# Reading the interface of a minibinder for a Nif11 domain/cupin protein

The target is a Nif11 domain/cupin protein from Prosthecochloris.

Target sequence: MANVPTEEVAEVLGASVGAAGVRIERIVSPLGHSSPDEGWYDQDEAEWVTVLQGSAGLVYDDGREVVLKEGEYVTIRPHERHRVAWTDKERVTVWLAVFWREGVTGCG

Starting binder: SNEEEIEKIKKRLEKFEEGQETVFEILDEGEEAEEEEEENEQELKEAKEIVEEIFEAYIKELKEELEELEES

In silico complex, binder last:
């Protein structure tokens, strides 16, 4: 008997190993998913993420919430702490995320 | 109504198209940053193709749904 997925599943669709460090992931959240209460995503990479199917709410550590419907996106800056507050309860939420390393050339 | 549904699909299509444009700006900058390393540049070109195919699939489905509603 196949298990029903109860966790997010991420698949790397492509990645570059150079200075840009681009990584592309397709992410599937189960119905009504939320990040663990204890965890914030806090990452070195900048991230652009869109919802391809479903919907979701992201929250930042300052309490700001961003709602993403199908086709909507957000760009998350390096070390901008965030988590998934909720995902759609009627449709599995499918995300496309692109991560990259912002260049150190802007450093001054 | 069909009119309300058509407007919802048009807005969703607009969002997908804006998103595609935005992410391609990011990927184009990445490709430009890697242009002196052919292997890295090629990996980004392949990544861009994957992203394009994903967007094309979702956009195509929305366009087909829109066409069907507008013909009714």
């Amino acid at each position: 008997m196949a298990n029903v997925p109860t966790e997010e599943v991420a698949e790397v669709l492509g990645a570059s190993v150079g200075a840009a460090g681009v990584r592309i992931e397709r992410i599937v959240s189960p119905l009504g998913h939320s990040s663990p209460d204890e965890g914030w995503y806090d990452q070195d990479e900048a991230e652009w993420v869109t919802v391809l199917q479903g919907s979701a709410g992201l929250v930042y550590d300052d309490g700001r919430e961003v709602v993403l419907k199908e086709g909507e996106y957000v760009t998350i800056r390096p070390h901008e702490r965030h988590r998934v507050a909720w995902t759609d309860k009627e449709r599995v939420t499918v995300w496309l995320a692109v991560f990259w390393r912002e260049g150190v050339t802007g450093c001054g | 109504s069909n009119e309300e549904e058509i407007e919802k699909i048009k807005k969703r299509l607009e969002k997908f198209e804006e998103g595609q444009e935005t992410v391609f700006e990011i990927l184009d900058e990445g490709e430009e940053a890697e242009e002196e390393e052919e292997e890295n540049e090629q990996e980004l070109k392949e990544a861009k193709e994957i992203v394009e195919e994903i967007f094309e699939a979702y956009i195509k489905e929305l366009k087909e749904e829109l066409e069907e509603l507008e013909e009714s």

All structures and binding outcomes here are computed, not measured.

## Target Y73 and the S16–A20 loop

How do G to A at position 19 and N to A at position 40 rate as changes to the binder? Beneficial, the prediction says, and this variant becomes the parent, the design that later rounds build on. In helix 1, the new methyl at 19 rests against target W48 and Y73, which glycine only grazed. Position 40, in helix 2, stays marginal. Better packing and a steadier helix are plausible reasons, though neither substitution is tested alone.

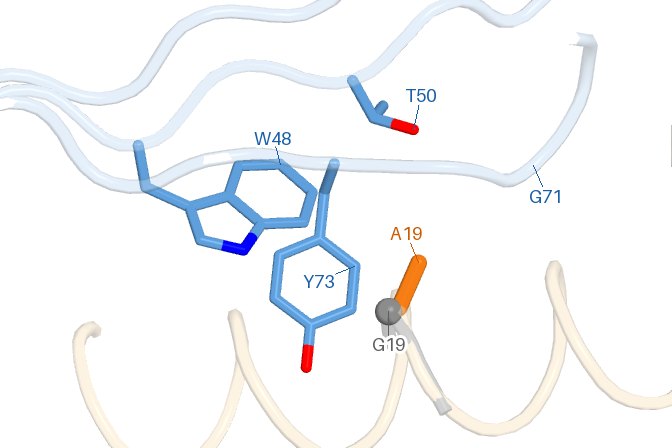
G to A at position 19 near target W48 and Y73, with the old side chain gray, the new one orange and target residues blue. The close-ups each come from a single predicted structure, whose polar contacts are dashed; the description keeps to bonds found in a majority of the models.

With E to R at position 34 and A to E at position 40, would the binder lose grip? No, its predicted grip stays about the same, and the parent is kept. Arginine gives up glutamate's hydrogen bonds to target S16 and the A19 backbone, keeping the one to A20. The new glutamate packs against target A19 and A20, perhaps compensating.

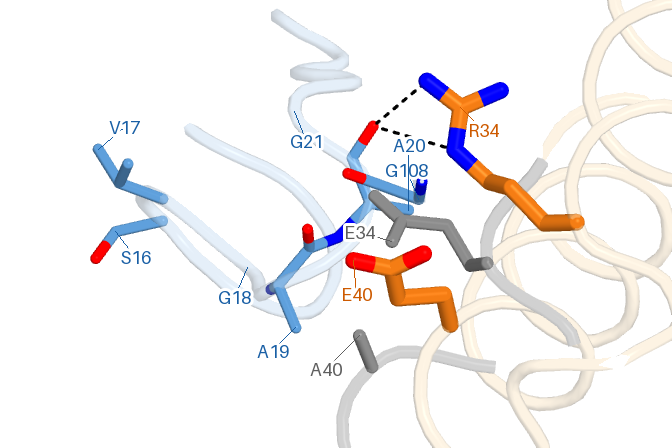
E to R at position 34 and A to E at position 40 beside target S16 through G21.

How does predicted affinity respond to E to F at position 18, T to L at position 22 and V to K at position 51? It falls sharply, and the parent stays. The variant has no reliable placement on the target. Both of the parent's hydrogen bonds to target Y73 become impossible, and a charge replaces the valine against target I24. Any of these could matter.

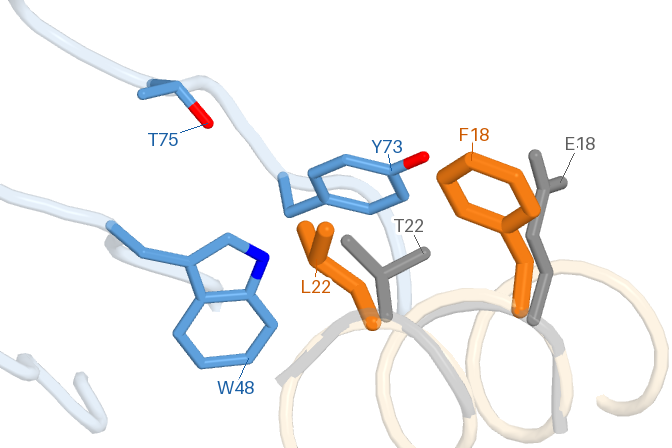
T to L at position 22 and E to F at position 18, overlaid on the parent's pose near target W48 and Y73.

Do A to I at position 19, E to A at position 29 and E to I at position 34 leave affinity intact? No, predicted affinity drops steeply, so none is kept. Isoleucine at 19 reaches further, to target T50 and G71, but binder T22 loses its hydrogen bond to target Y73, which suggests crowding. Position 29 lets go of target T105, and 34 loses its hydrogen bonds to the loop.

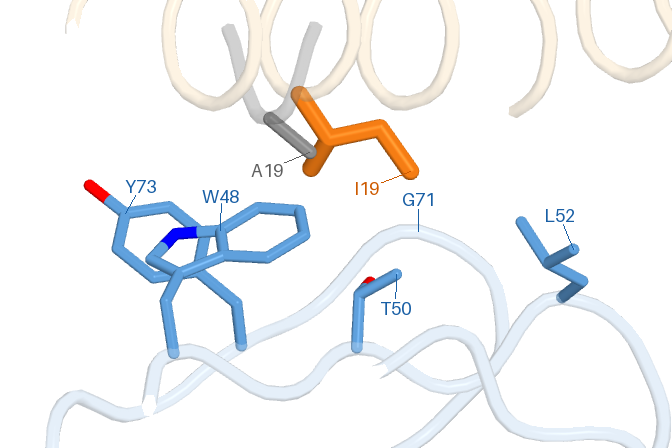
A to I at position 19 among target W48, T50, G71 and Y73.

## The surface around target L52 and G71

What do F to L at position 16, E to L at position 18 and E to D at position 43 do to affinity? They reduce it in the model, and the parent stands. Phenylalanine at 16 spans target L52, E70 and G71, whereas leucine reaches only G71. Leucine at 18 lies against target Y73 but cannot hydrogen bond to it. Position 43 remains peripheral.

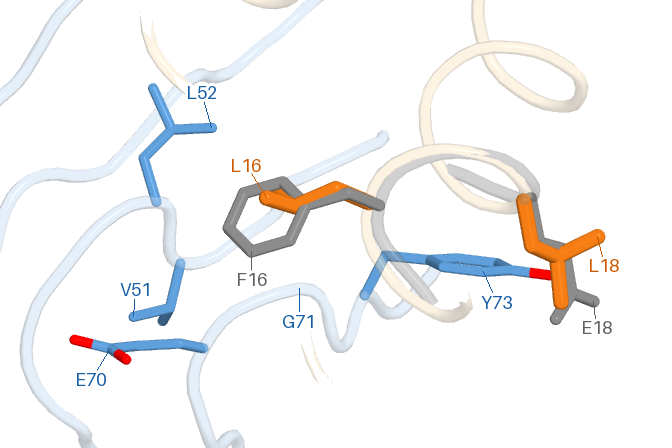
F to L at position 16 and E to L at position 18 near target L52, G71 and Y73.

Are E to D at position 43 and I to V at position 50 positive, negative or null for predicted affinity? Null, most likely, so the parent is unchanged. Each shortens a helix 2 side chain while preserving its chemistry. Valine still meets target L13, and position 43 hardly engages the target either way.

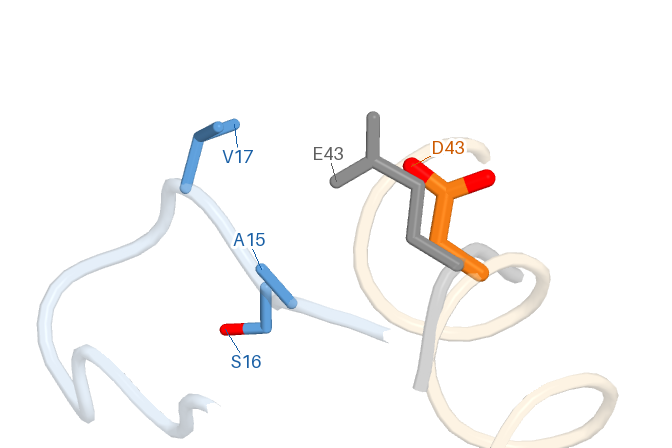
E to D at position 43 beside target A15, S16 and V17.

How do F to T at position 16 and A to F at position 33 rate? Very harmful, by prediction, and both are dropped. Small, polar threonine only brushes target G71, leaving the ring's other contacts unfilled. Phenylalanine at 33 adds packing on target A19 and V104, which either fails to compensate or brings its own cost.

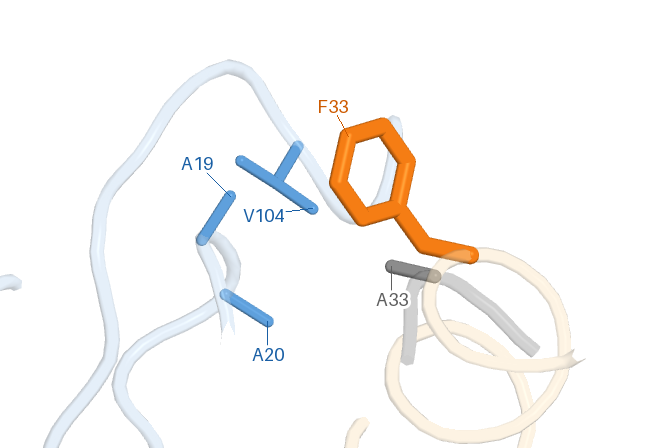
A to F at position 33 near target A19, A20 and V104.

Would F to M at position 16 and Y to F at position 58 loosen the binder's grip? Yes, the modelled grip loosens, and the parent remains. Methionine holds target L52 and G71 but misses E70. Position 58 still touches target L52 without its hydroxyl, while binder I54 slips off that residue. These shifts do not single out a cause.

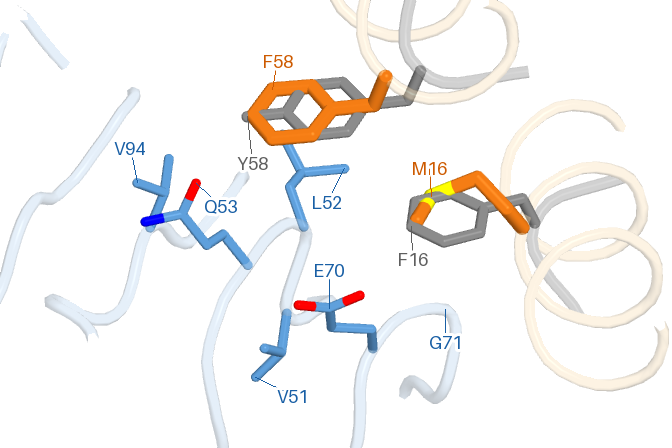
F to M at position 16 and Y to F at position 58 around target L52, E70 and G71.

What happens to predicted affinity with K to N at position 15, F to Y at position 16 and E to S at position 34? It holds about steady, and the parent carries on. Asparagine forfeits the salt bridge to target E72, and serine the hydrogen bonds to the loop. Tyrosine keeps a ring on target L52 and G71 and hydrogen bonds to the L52 backbone, possibly offsetting those losses.

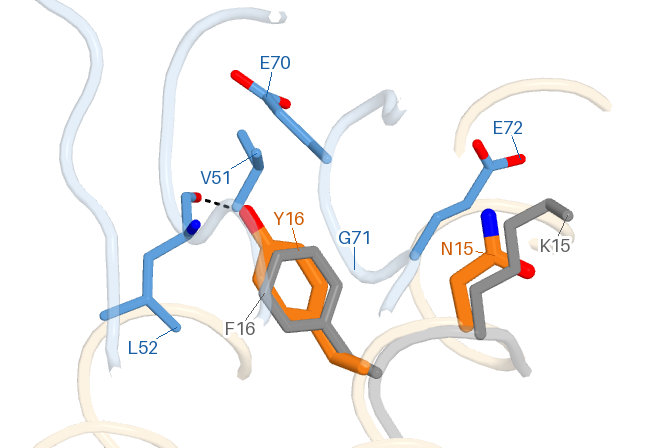
F to Y at position 16 and K to N at position 15 near target L52, G71 and E72.

Does affinity survive K to Q at position 15, F to E at position 16 and I to M at position 26? No, predicted affinity plunges, and the parent is retained. The model finds no dependable binding arrangement. Glutamate would put a negative charge beside target L52 and E70, a likely mismatch. However, the salt bridge to target E72 also goes, and the side chain against target W48 and W100 changes.

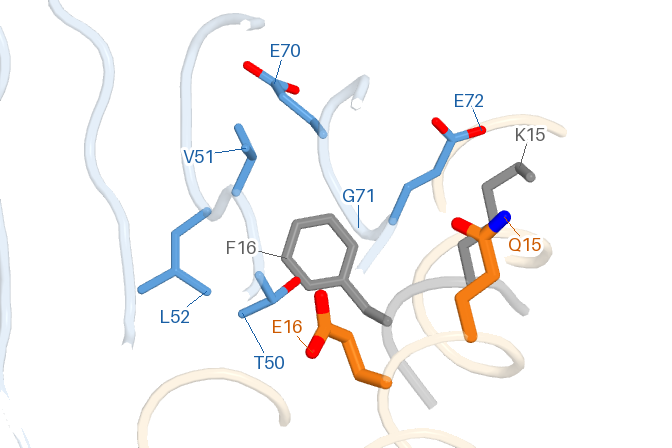
F to E at position 16 and K to Q at position 15 near target L52, E70 and E72.

## The target loop and the W48 face

What do E to R at position 34 and E to R at position 43 do to affinity? They greatly reduce it in the prediction, so neither goes forward. No convincing pose emerges. Both glutamates face the target's S16–A20 loop, whose backbone NH groups can suit an acid. Since arginine at 34 is tolerated in round 2, the trouble may be arginine at 43 or the double charge reversal.

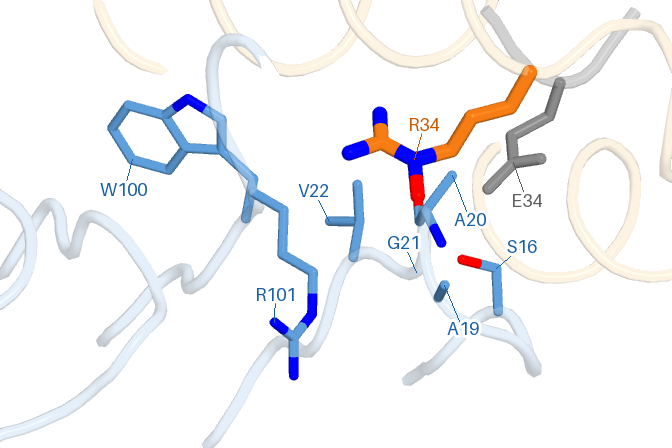
E to R at position 34 near target S16, A19, A20 and R101.

Are V to A at position 23 and E to S at position 43 positive, negative or null? Null, most likely, for predicted affinity, and the parent holds its place. Alanine loses target V98 but keeps W48, while serine skims the loop much as glutamate did. Neither larger side chain appears essential.

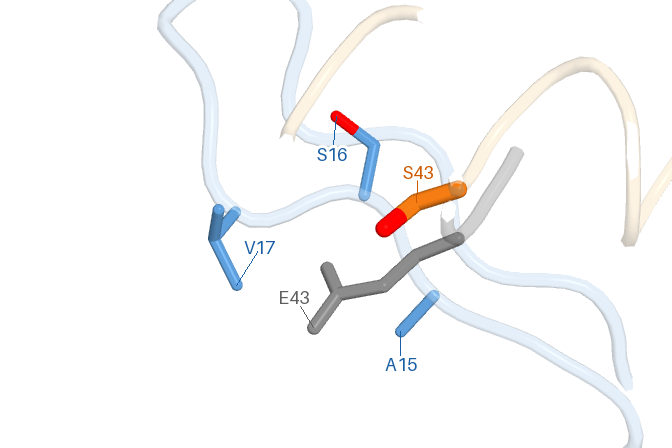
E to S at position 43 beside target A15, S16 and V17.

How do K to R at position 15, A to M at position 19 and I to W at position 54 rate? Strongly harmful, the computation suggests, and all are set aside. With no trustworthy pose, the cause is uncertain. All three add bulk at existing contacts: 15 by target E72, 19 by W48 and Y73, and 54 by L52. Crowding at 19 would agree with round 4.

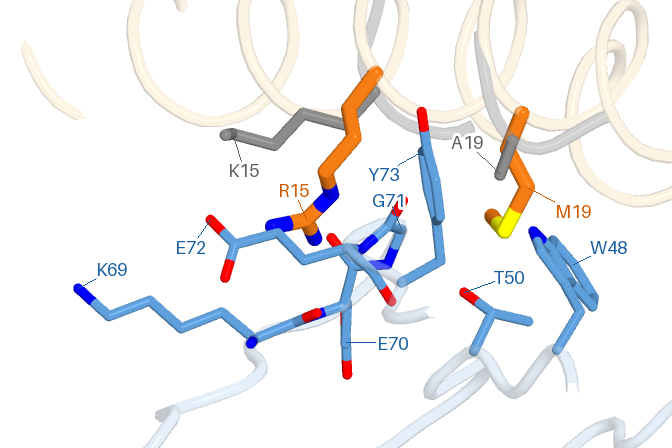
A to M at position 19 and K to R at position 15, overlaid on the parent's pose near target W48, E72 and Y73.

With F to I at position 16, E to A at position 18 and E to Q at position 29, would the binder lose grip? Yes, its predicted grip weakens greatly, leaving the parent in place. Isoleucine, like leucine, keeps only target G71, and alanine at 18 no longer reaches target Y73. Glutamine still touches target T105, so the first two substitutions are likelier causes.

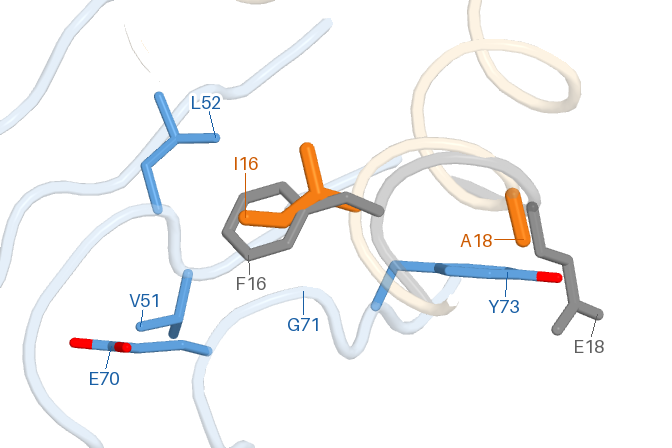
F to I at position 16 and E to A at position 18 near target L52, G71 and Y73.

How does predicted affinity move with F to M at position 16 and T to A at position 22? It stays roughly level, and the parent continues. Here methionine covers target L52, E70 and G71, as the ring did. Alanine rests on target Y73 without threonine's hydrogen bond, which seems dispensable. The contrast with round 8 casts suspicion on the substitution at 58, without proving it responsible.

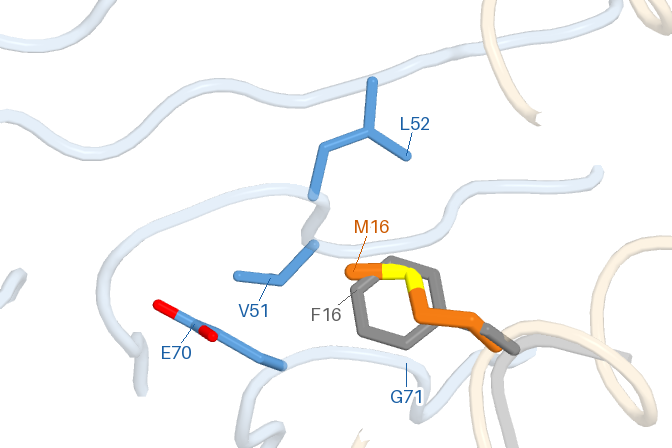
F to M at position 16 near target L52, E70 and G71.

## Target V22, W48 and their neighbors

Do V to A at position 23, G to L at position 30 and A to L at position 47 leave affinity unchanged? No, predicted affinity increases, and this variant becomes the parent. Leucine at 30 packs against target V22 and W100, where glycine made little contact. Leucine at 47 extends from target G14 to A15, V22 and I24. Alanine at 23 again keeps W48 and loses V98. Given round 12, the leucines probably supply the gain by covering nonpolar surface, though their shares are unknown.

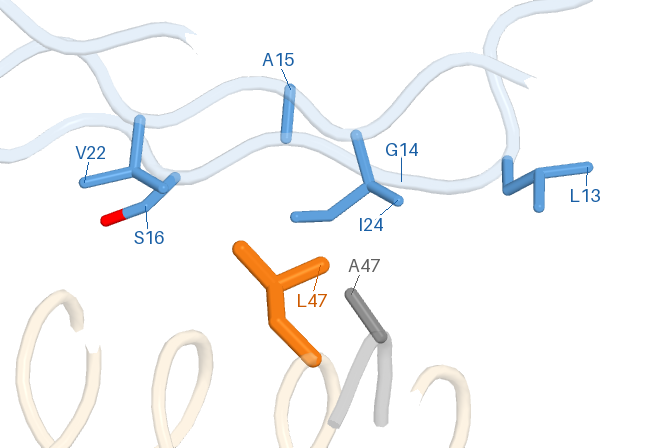
A to L at position 47 among target G14, A15, V22 and I24.

What do T to S at position 22 and E to K at position 39 do to affinity? They leave it about where it was in the model, so the parent stays. Serine still lies against target W48 and Y73, its hydrogen bond moving from Y73 to W48. Binder E18 also loses target Y73. Position 39 touches target V17 with either charge.

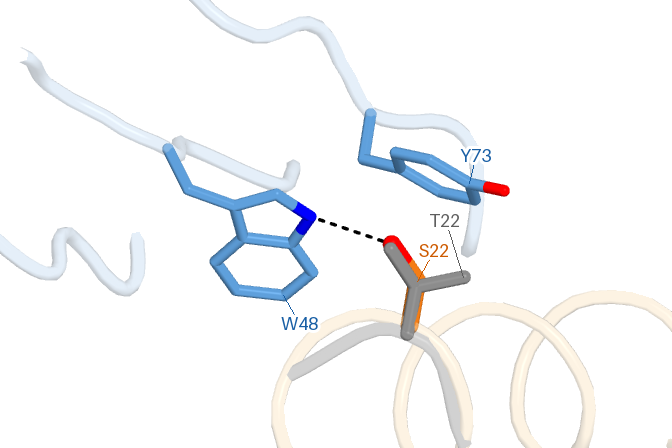
T to S at position 22 beside target W48 and Y73.

## What this target wants

The best design overall comes from round 16. It carries alanine at positions 19, 23 and 40 and leucine at 30 and 47, and is predicted to bind far better than the start, with a confidently modelled interface.

Final binder: SNEEEIEKIKKRLEKFEEAQETAFEILDELEEAEEEEEEAEQELKELKEIVEEIFEAYIKELKEELEELEES

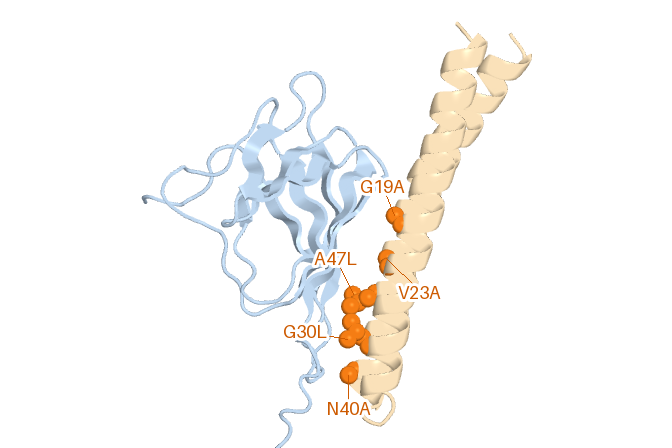
The final complex, with the target pale blue, the binder pale orange and side chains that differ from the start as orange spheres.

The predictions favor broad nonpolar coverage from both helices. Binder L30 and L47 cover target V22 and its neighbors, I26 meets target W48 and W100, and binder L44, I50, V51, I54, F55 and Y58 extend the packing along helix 2. Position 16 suits an aromatic ring reaching target L52 and G71, with methionine sometimes adequate. Small side chains suit positions 19, 22 and 23, against target W48 and Y73.

Polar contacts look more negotiable. Binder R12 and K15 pair with target E70 and E72, and binder E34 bonds to the loop backbone, yet a variant changing both 15 and 34 holds its predicted affinity. Binder E18 is safer kept, since every variant replacing it fares worse.

The predictions argue against branched or acidic residues at 16, bulk at 19 or 54, lysine at 51, and arginine at both 34 and 43. Each warning rests on combined substitutions, so individual blame remains an inference.